Nanobody substitutions against a Cenarchaeum PepSY domain protein

The target is a PepSY domain-containing protein from an unclassified Cenarchaeum, possibly a single domain of it.

Target sequence: MTEYDMEDAIQKAEEFLEGRHDTMNLESSSLHGGIWHLVFDVGFLSQHLKEIKVNASSGKIIGYTNIDVDDIDEDD

Starting nanobody (both chains numbered sequentially): QVQLQESGGGLVQAGESLRLSCAASGGTSSLYRMGWFRQAPGKEREFVASIYARGGSTYAMDFVKGRFTISRDNSKNTLYLQMNSLKPEDTAVYYCAAEEKSGSFRLGESPKYWGQGTQVTVSS

Folding the sequences together gives this model.
């Protein structure tokens, strides 16, 4: 049983991001191995994706990383 | 379908305090976040403070930090803004606002639900 559902996890990530970014928009969410994997776009004029990992039992932020969204041509 | 009604505005002297109330009704159990915005004559509406419906942190802009406190009484579905040490530059129409959607926040962005506004006038 997780103590933190999706909405709880999103709130924890937003609370963390508010001190760092003026804008954020959730792009995806998934729960895997007791960890919420939340991807936010924090960009203003261009997309800047951040992955936030939230422990579903404790609500702690356990990961905060850039997701490189450089356009990689599928033909590569 | 969520309805918001502000009250508590008025005319006060600089340095005095005022408490705004926002009564929420309708489908309020679906709310994610509530907050206060203000709009001075000739200016764009600006964000003041917010609170999460499920509890947790509150957030207030630096220009009111330490002077304004946002709070909520869940038993009455009422949002409050305690405004202390008021200054003439706090003169504005204050709006209560609410949002159902999590995972979206933009400083100055328009929440889905709005009250009609209550006038606060601070004279020197």
């Amino acid at each position: 049983m997780t103590e933190y559902d999706m909405e709880d996890a999103i709130q924890k990530a937003e609370e963390f991001l508010e001190g760092r970014h003026d804008t954020m928009n959730l792009e995806s969410s998934s729960l895997h191995g007791g960890i919420w994997h939340l991807v936010f776009d924090v960009g203003f004029l261009s997309q800047h994706l951040k992955e936030i990992k939230v422990n579903a039992s404790s609500g702690k932020i356990i990961g905060y990383t850039n997701i490189d969204v450089d356009d990689i041509d599928e033909d590569d | 379908q969520v309805q918001l009604q502000e009250s508590g505005g008025g005319l006060v002297q600089a340095g005095e305090s005022l408490r705004l109330s926002c009564a929420a009704s309708g489908g309020t159990s679906s709310l994610y976040r509530m907050g206060w915005f203000r709009q001075a004559p000739g200016k764009e509406r600006e964000f003041v403070a917010s609170i999460y419906a499920r509890g947790g942190s509150t957030y207030a802009m630096d220009f009111v930090k330490g002077r304004f406190t946002i709070s909520r009484d869940n038993s009455k579905n009422t949002l409050y803004l305690q405004m202390n040490s008021l200054k003439p530059e706090d003169t504005a129409v204050y709006y209560c606002a609410a949002e159902e959607k999590s995972g979206s926040f933009r400083l100055g962005e328009s929440p889905k639900y709005w009250g009609q506004g209550t006038q606060v006038t601070v004279s020197s």

All structures and binding outcomes here are computed predictions, not experimental measurements.

Step 1. Y52K and S57K in CDR2, with S104Y in CDR3, were strongly disfavored by the calculation. Y52 had rested against target Q11 and E15 and hydrogen-bonded to E14, while S57 bonded to target E15 and S104 to target N25. The variant could not be placed reliably. Lysines might seem suited to these glutamates, but added charge did not offset whatever the combination disrupted.

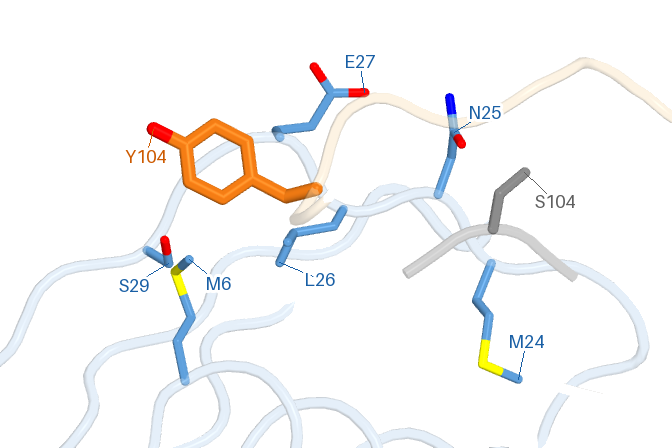
S104Y overlaid on the earlier pose near target M24, N25 and L26, with the old side chain gray, the new one orange and target residues blue. The close-ups each come from a single predicted structure, whose polar contacts are dashed; a bond that most other predictions lack is treated as absent in the text.

Step 2. The calculation strongly disfavored S57V, G103L and S104T together. G103 in CDR3 had used its backbone to hydrogen-bond with target E14 and the backbone of L26. Leucine may have crowded that close approach, and valine lacked the hydroxyl S57 had offered target E15. With no dependable pose, neither effect could be confirmed.

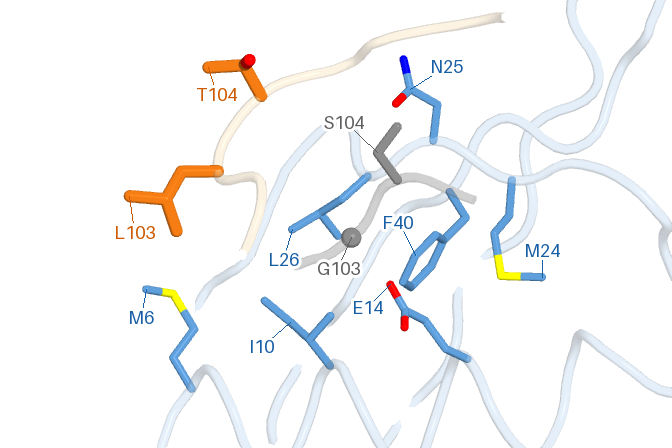
G103L and S104T overlaid on the earlier pose near target E14, N25 and L26.

Step 3. R54Q alone, in CDR2, was strongly disfavored. The arginine had formed salt bridges with target D5, E7 and D8, an acidic cluster at the start of a helix. Glutamine can hydrogen-bond but is neutral, so the lost positive charge probably explained why the model found no clear binding position.

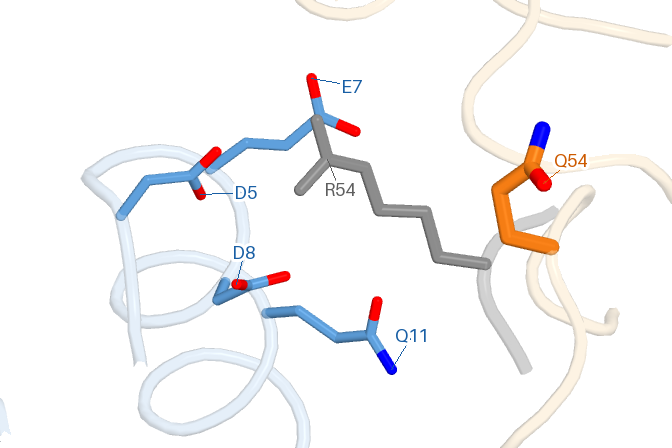
R54Q overlaid on the earlier pose beside target D5, E7 and D8.

Step 4. Y32V, in CDR1, was heavily disfavored by the calculation. The tyrosine had lain along target E7, Q11 and E14, hydrogen-bonding to E14 and the backbone of Q11. Valine has neither the reach nor the hydroxyl to do this, a likely reason the complex became uncertain.

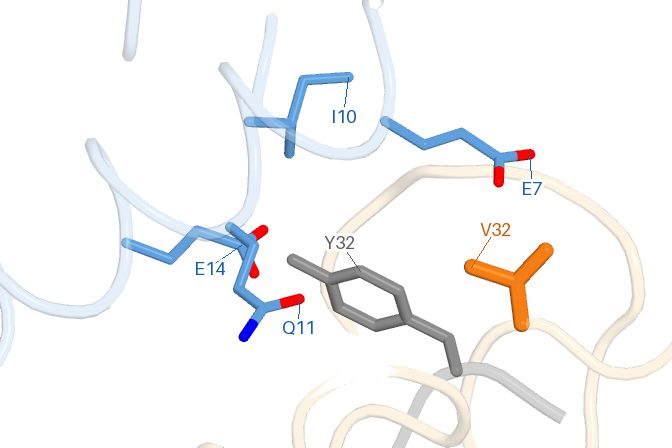
Y32V beside target E7, I10, Q11 and E14.

Step 5. Combining R54Y, G103N and L107K was strongly disfavored. The set removed the charge facing the target's acidic cluster, added a side chain at the close-fitting G103, and replaced a CDR3 leucine that had leaned on target D22. No reliable pose emerged, and any benefit of lysine near that aspartate could not be judged.

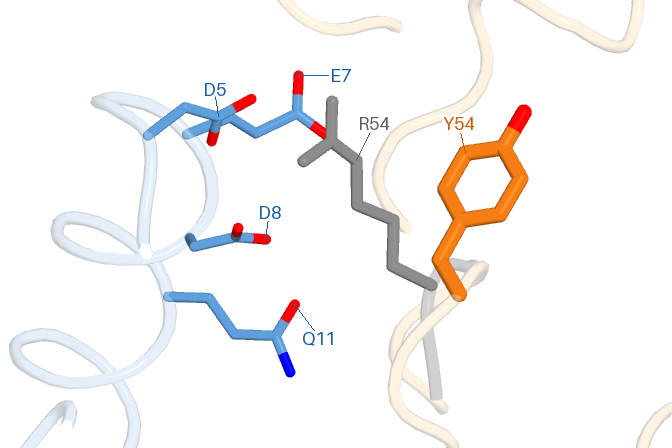
R54Y overlaid on the earlier pose near target D5, E7, D8 and Q11.

Step 6. On its own, G103H was strongly disfavored by the calculation. The glycine's bonds to target E14 and L26 had come from its backbone, which histidine also has, yet the variant had no trustworthy placement. The ring probably lacked room between the target's helix and strand, or the loop needed a conformation that suits glycine.

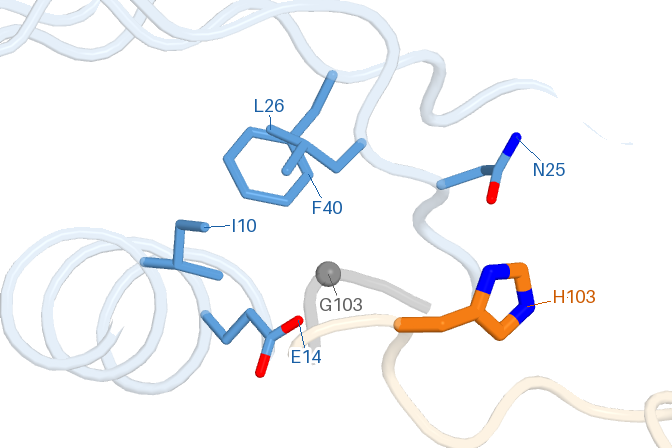
G103H among target I10, E14, L26 and F40.

Step 7. The calculation strongly disfavored the CDR3 set S102D, G103Q and L107V. S102 had sat against the hydrophobic target I10, an unpromising neighbor for aspartate on an already acidic surface. Glutamine added bulk at 103, and valine shortened the side chain that met target D22. The pose was unresolved, and any of these could have contributed.

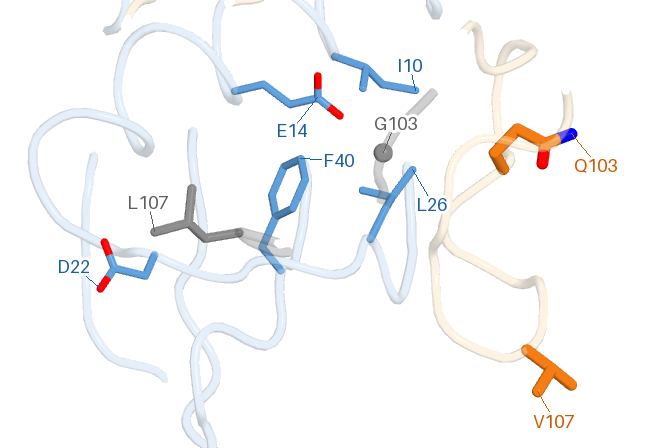
G103Q and L107V overlaid on the earlier pose near target E14, D22 and L26.

Step 8. G56R, in CDR2, was strongly disfavored. The glycine had only grazed target Q11 and E15, so its contacts did not explain the loss of a credible pose. Although arginine could in principle pair with target E15, it may have distorted the turn that presented binder R54, G55 and S57.

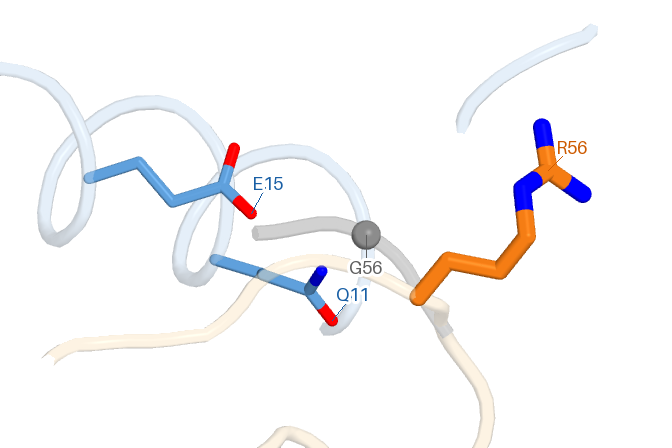
G56R overlaid on the earlier pose beside target Q11 and E15.

Step 9. Y32F, R54Y and G55A were together heavily disfavored by the calculation, which left the complex ill defined. Phenylalanine kept the ring at 32 but not the hydroxyl, and tyrosine at 54 gave up the salt bridges. Alanine may also have strained G55's backbone bond to target Q11. The combination left open whether the ring alone would suffice at 32.

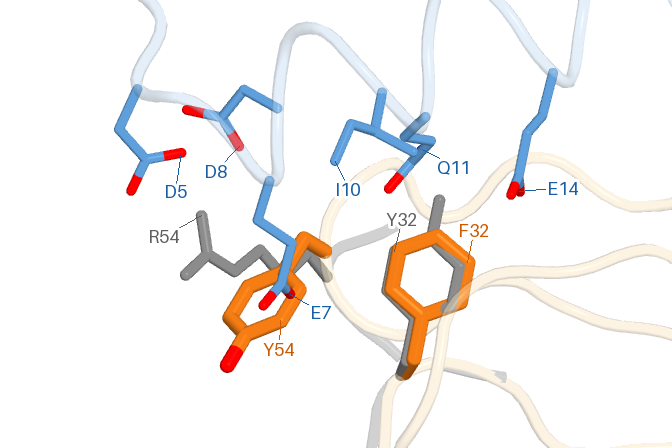
Y32F and R54Y overlaid on the earlier pose near target D5, E7, D8, Q11 and E14.

Step 10. G55A, S102G and F105P were strongly disfavored as a group. F105 in CDR3 had lain against target M24 and paired with it backbone to backbone. Proline has no amide hydrogen and restricts the chain, which may have broken that pairing, while glycine at 102 removed the side chain beside target I10. No dependable pose was available to separate these effects.

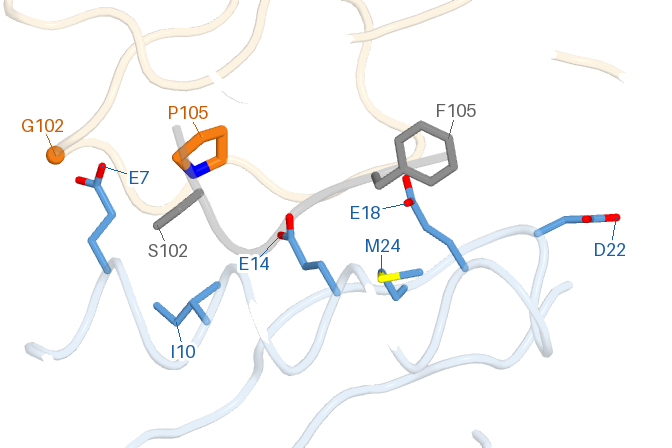
F105P and S102G overlaid on the earlier pose near target I10, E14 and M24.

Step 11. The calculation strongly disfavored Y32D, R54L and Y59L, and could not settle on a pose. Aspartate put negative charge near target E7 and E14 while leucine removed positive charge nearby, so an electrostatic mismatch was plausible. Y59 in CDR2 had made only marginal contact with target E18. After this step, the working design was still the starting nanobody.

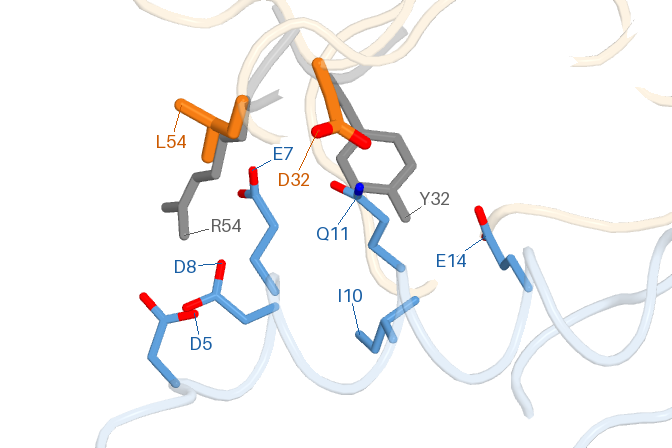
Y32D and R54L overlaid on the earlier pose near target D5, E7, D8 and E14.

Step 12. G108P, in CDR3, was favored by the calculation and entered the working design. Neither glycine nor proline held a steady target contact in this comparison. Nearby, binder S104 gained a hydrogen bond to the backbone of target M24, and L107 lost its contact with target D22. Proline may have helped indirectly by limiting the shapes the loop could take.

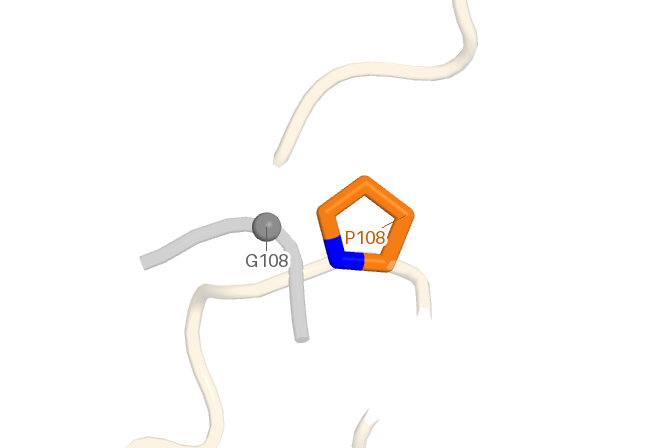
G108P, with no target residue close enough to be drawn.

Step 13. Adding A53L, R54K and S104V to the working design was disfavored. A53 in CDR2 had made no consistent target contact, lysine preserved the charge facing the target's acidic cluster, and valine removed the hydroxyl that had bonded to target M24. The variant's placement was uncertain, so contacts could not identify the cause.

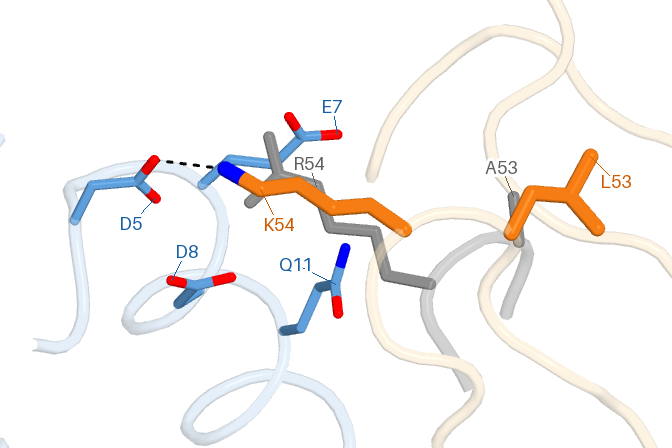
R54K and A53L near target D5, E7, D8 and Q11.

Step 14. R54K and S104V, this time with S110G in CDR3, were strongly favored by the calculation, and all three were carried forward. K54 kept the salt bridge to target D8, gave up those to D5 and E7, and bonded to target Q11 through its backbone. V104 only brushed target E14 and N25, and position 110 had no steady contact before or after. Elsewhere, binder Y59 gained a hydrogen bond to the backbone of target G19, S102 settled against target I10, and G103 paired with the backbone of target L26, the last two restoring contacts of the starting design. G55 lost its bond to target Q11, and S57 lost its backbone bond and close fit with target E15. The contrast with step 13 suggested that leucine at 53 was harmful, glycine at 110 helpful, or both, but no single substitution could be credited.

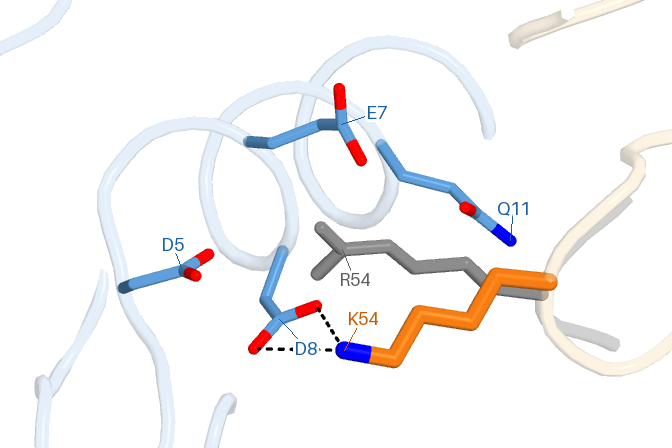
R54K beside target D5, E7, D8 and Q11.

Step 15. Y52E was strongly disfavored relative to the new working design. The tyrosine had covered target Q11 and E15 and hydrogen-bonded to E14. Glutamate removed the ring and brought a like charge to those acidic residues, and either change could explain the absence of a reliable pose.

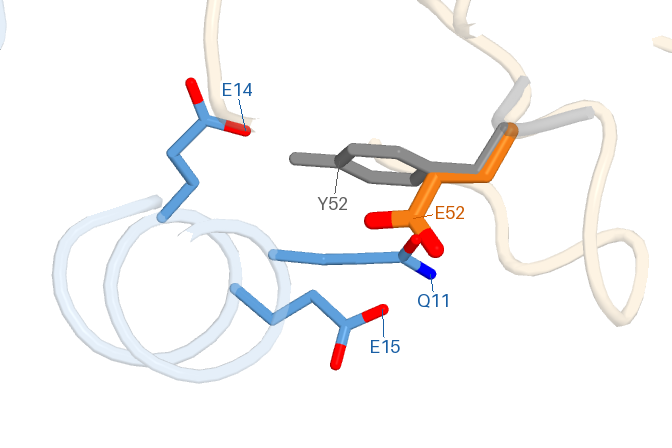
Y52E overlaid on the earlier pose beside target Q11, E14 and E15.

Step 16. The calculation heavily disfavored K54S. Serine could in principle keep the backbone bond to target Q11, but not the salt bridge to D8, and the complex became uncertain. As with glutamine in step 3, the result suggested that this position needed a positive charge.

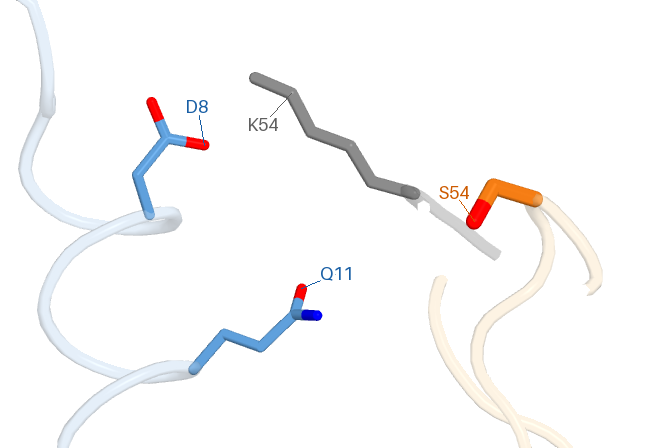
K54S overlaid on the earlier pose beside target D8 and Q11.

Step 17. Y52R, S102G and E109D were strongly disfavored, with no convincing pose. Arginine offered complementary charge to target E14 and E15 but may not have reproduced the tyrosine's fit. Glycine trimmed the contact with target I10, and aspartate shortened a CDR3 residue whose backbone had bonded to target N25. Their separate effects remained unknown.

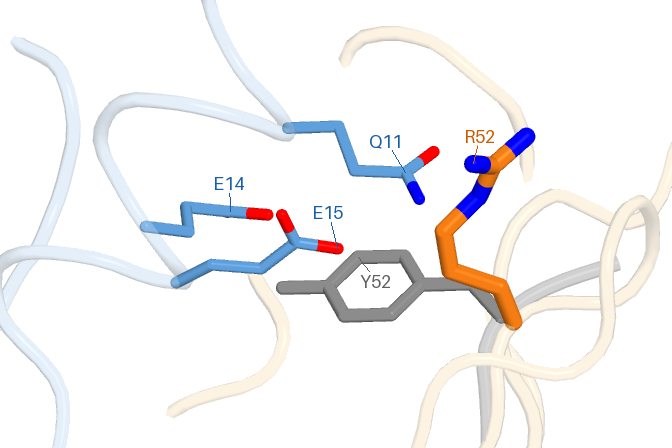
Y52R overlaid on the earlier pose near target Q11, E14 and E15.

Step 18. R106K, in CDR3, was disfavored by the calculation. Lysine retained the salt bridge to target E18, the contact with M24, and the hydrogen bonds to D22's backbone and to N25, but no longer lay against E18. Binder Y59 moved its bond from the backbone of target G19 to that of E18, and P108 lost a contact it had by then acquired with target T23. Arginine's broad, flat guanidinium group probably filled this site better.

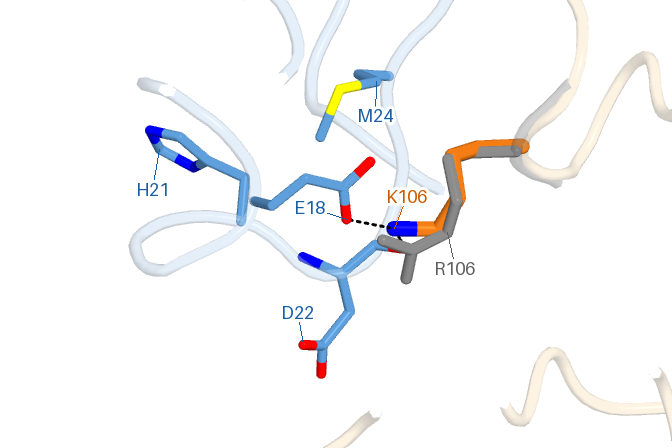
R106K among target E18, H21, D22 and M24.

The best design overall came from step 14 and carried R54K, S104V, G108P and S110G. The calculation strongly favored it over the starting nanobody and modelled its interface with confidence.

Final sequence: QVQLQESGGGLVQAGESLRLSCAASGGTSSLYRMGWFRQAPGKEREFVASIYAKGGSTYAMDFVKGRFTISRDNSKNTLYLQMNSLKPEDTAVYYCAAEEKSGVFRLPEGPKYWGQGTQVTVSS

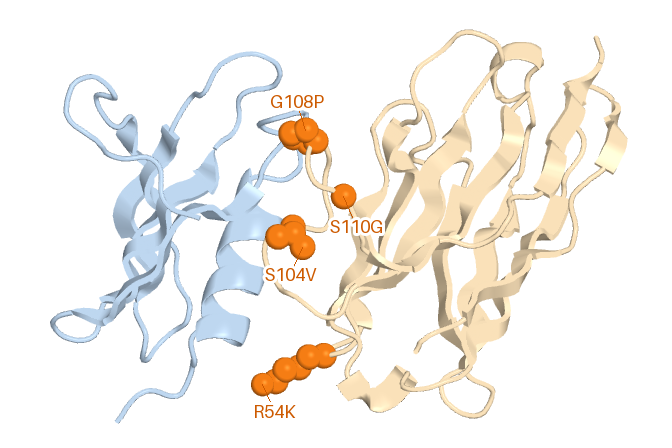
The whole final complex, with the target pale blue, the binder pale orange and side chains that differ from the start as orange spheres.

The predictions favored a binder that meets the target's acidic helix with tyrosines and well-placed positive charges. Binder Y32 and Y52 lay along target Q11 and hydrogen-bonded to E14. Position 54 suited a basic side chain, with lysine reaching target D8 in the best design. R33 bridged target E14 and E18, though it was never varied, while S57 bonded to target E15 and Y59 met target E18 and G19.

In CDR3, the predictions favored glycine at 103 against target E14 and L26, and arginine over lysine at 106 beside target E18, D22 and M24. S102 against target I10 and the backbone of E109 at target N25 completed the site. Proline at 108 helped on its own, whereas V104 and G110 were supported only in combination with K54.

The changes to avoid, by these predictions, were neutralizing position 54, replacing either central tyrosine with a small or charged residue, and adding bulk at G56 or G103. Extra positive charge was not enough in itself, even on so acidic a target.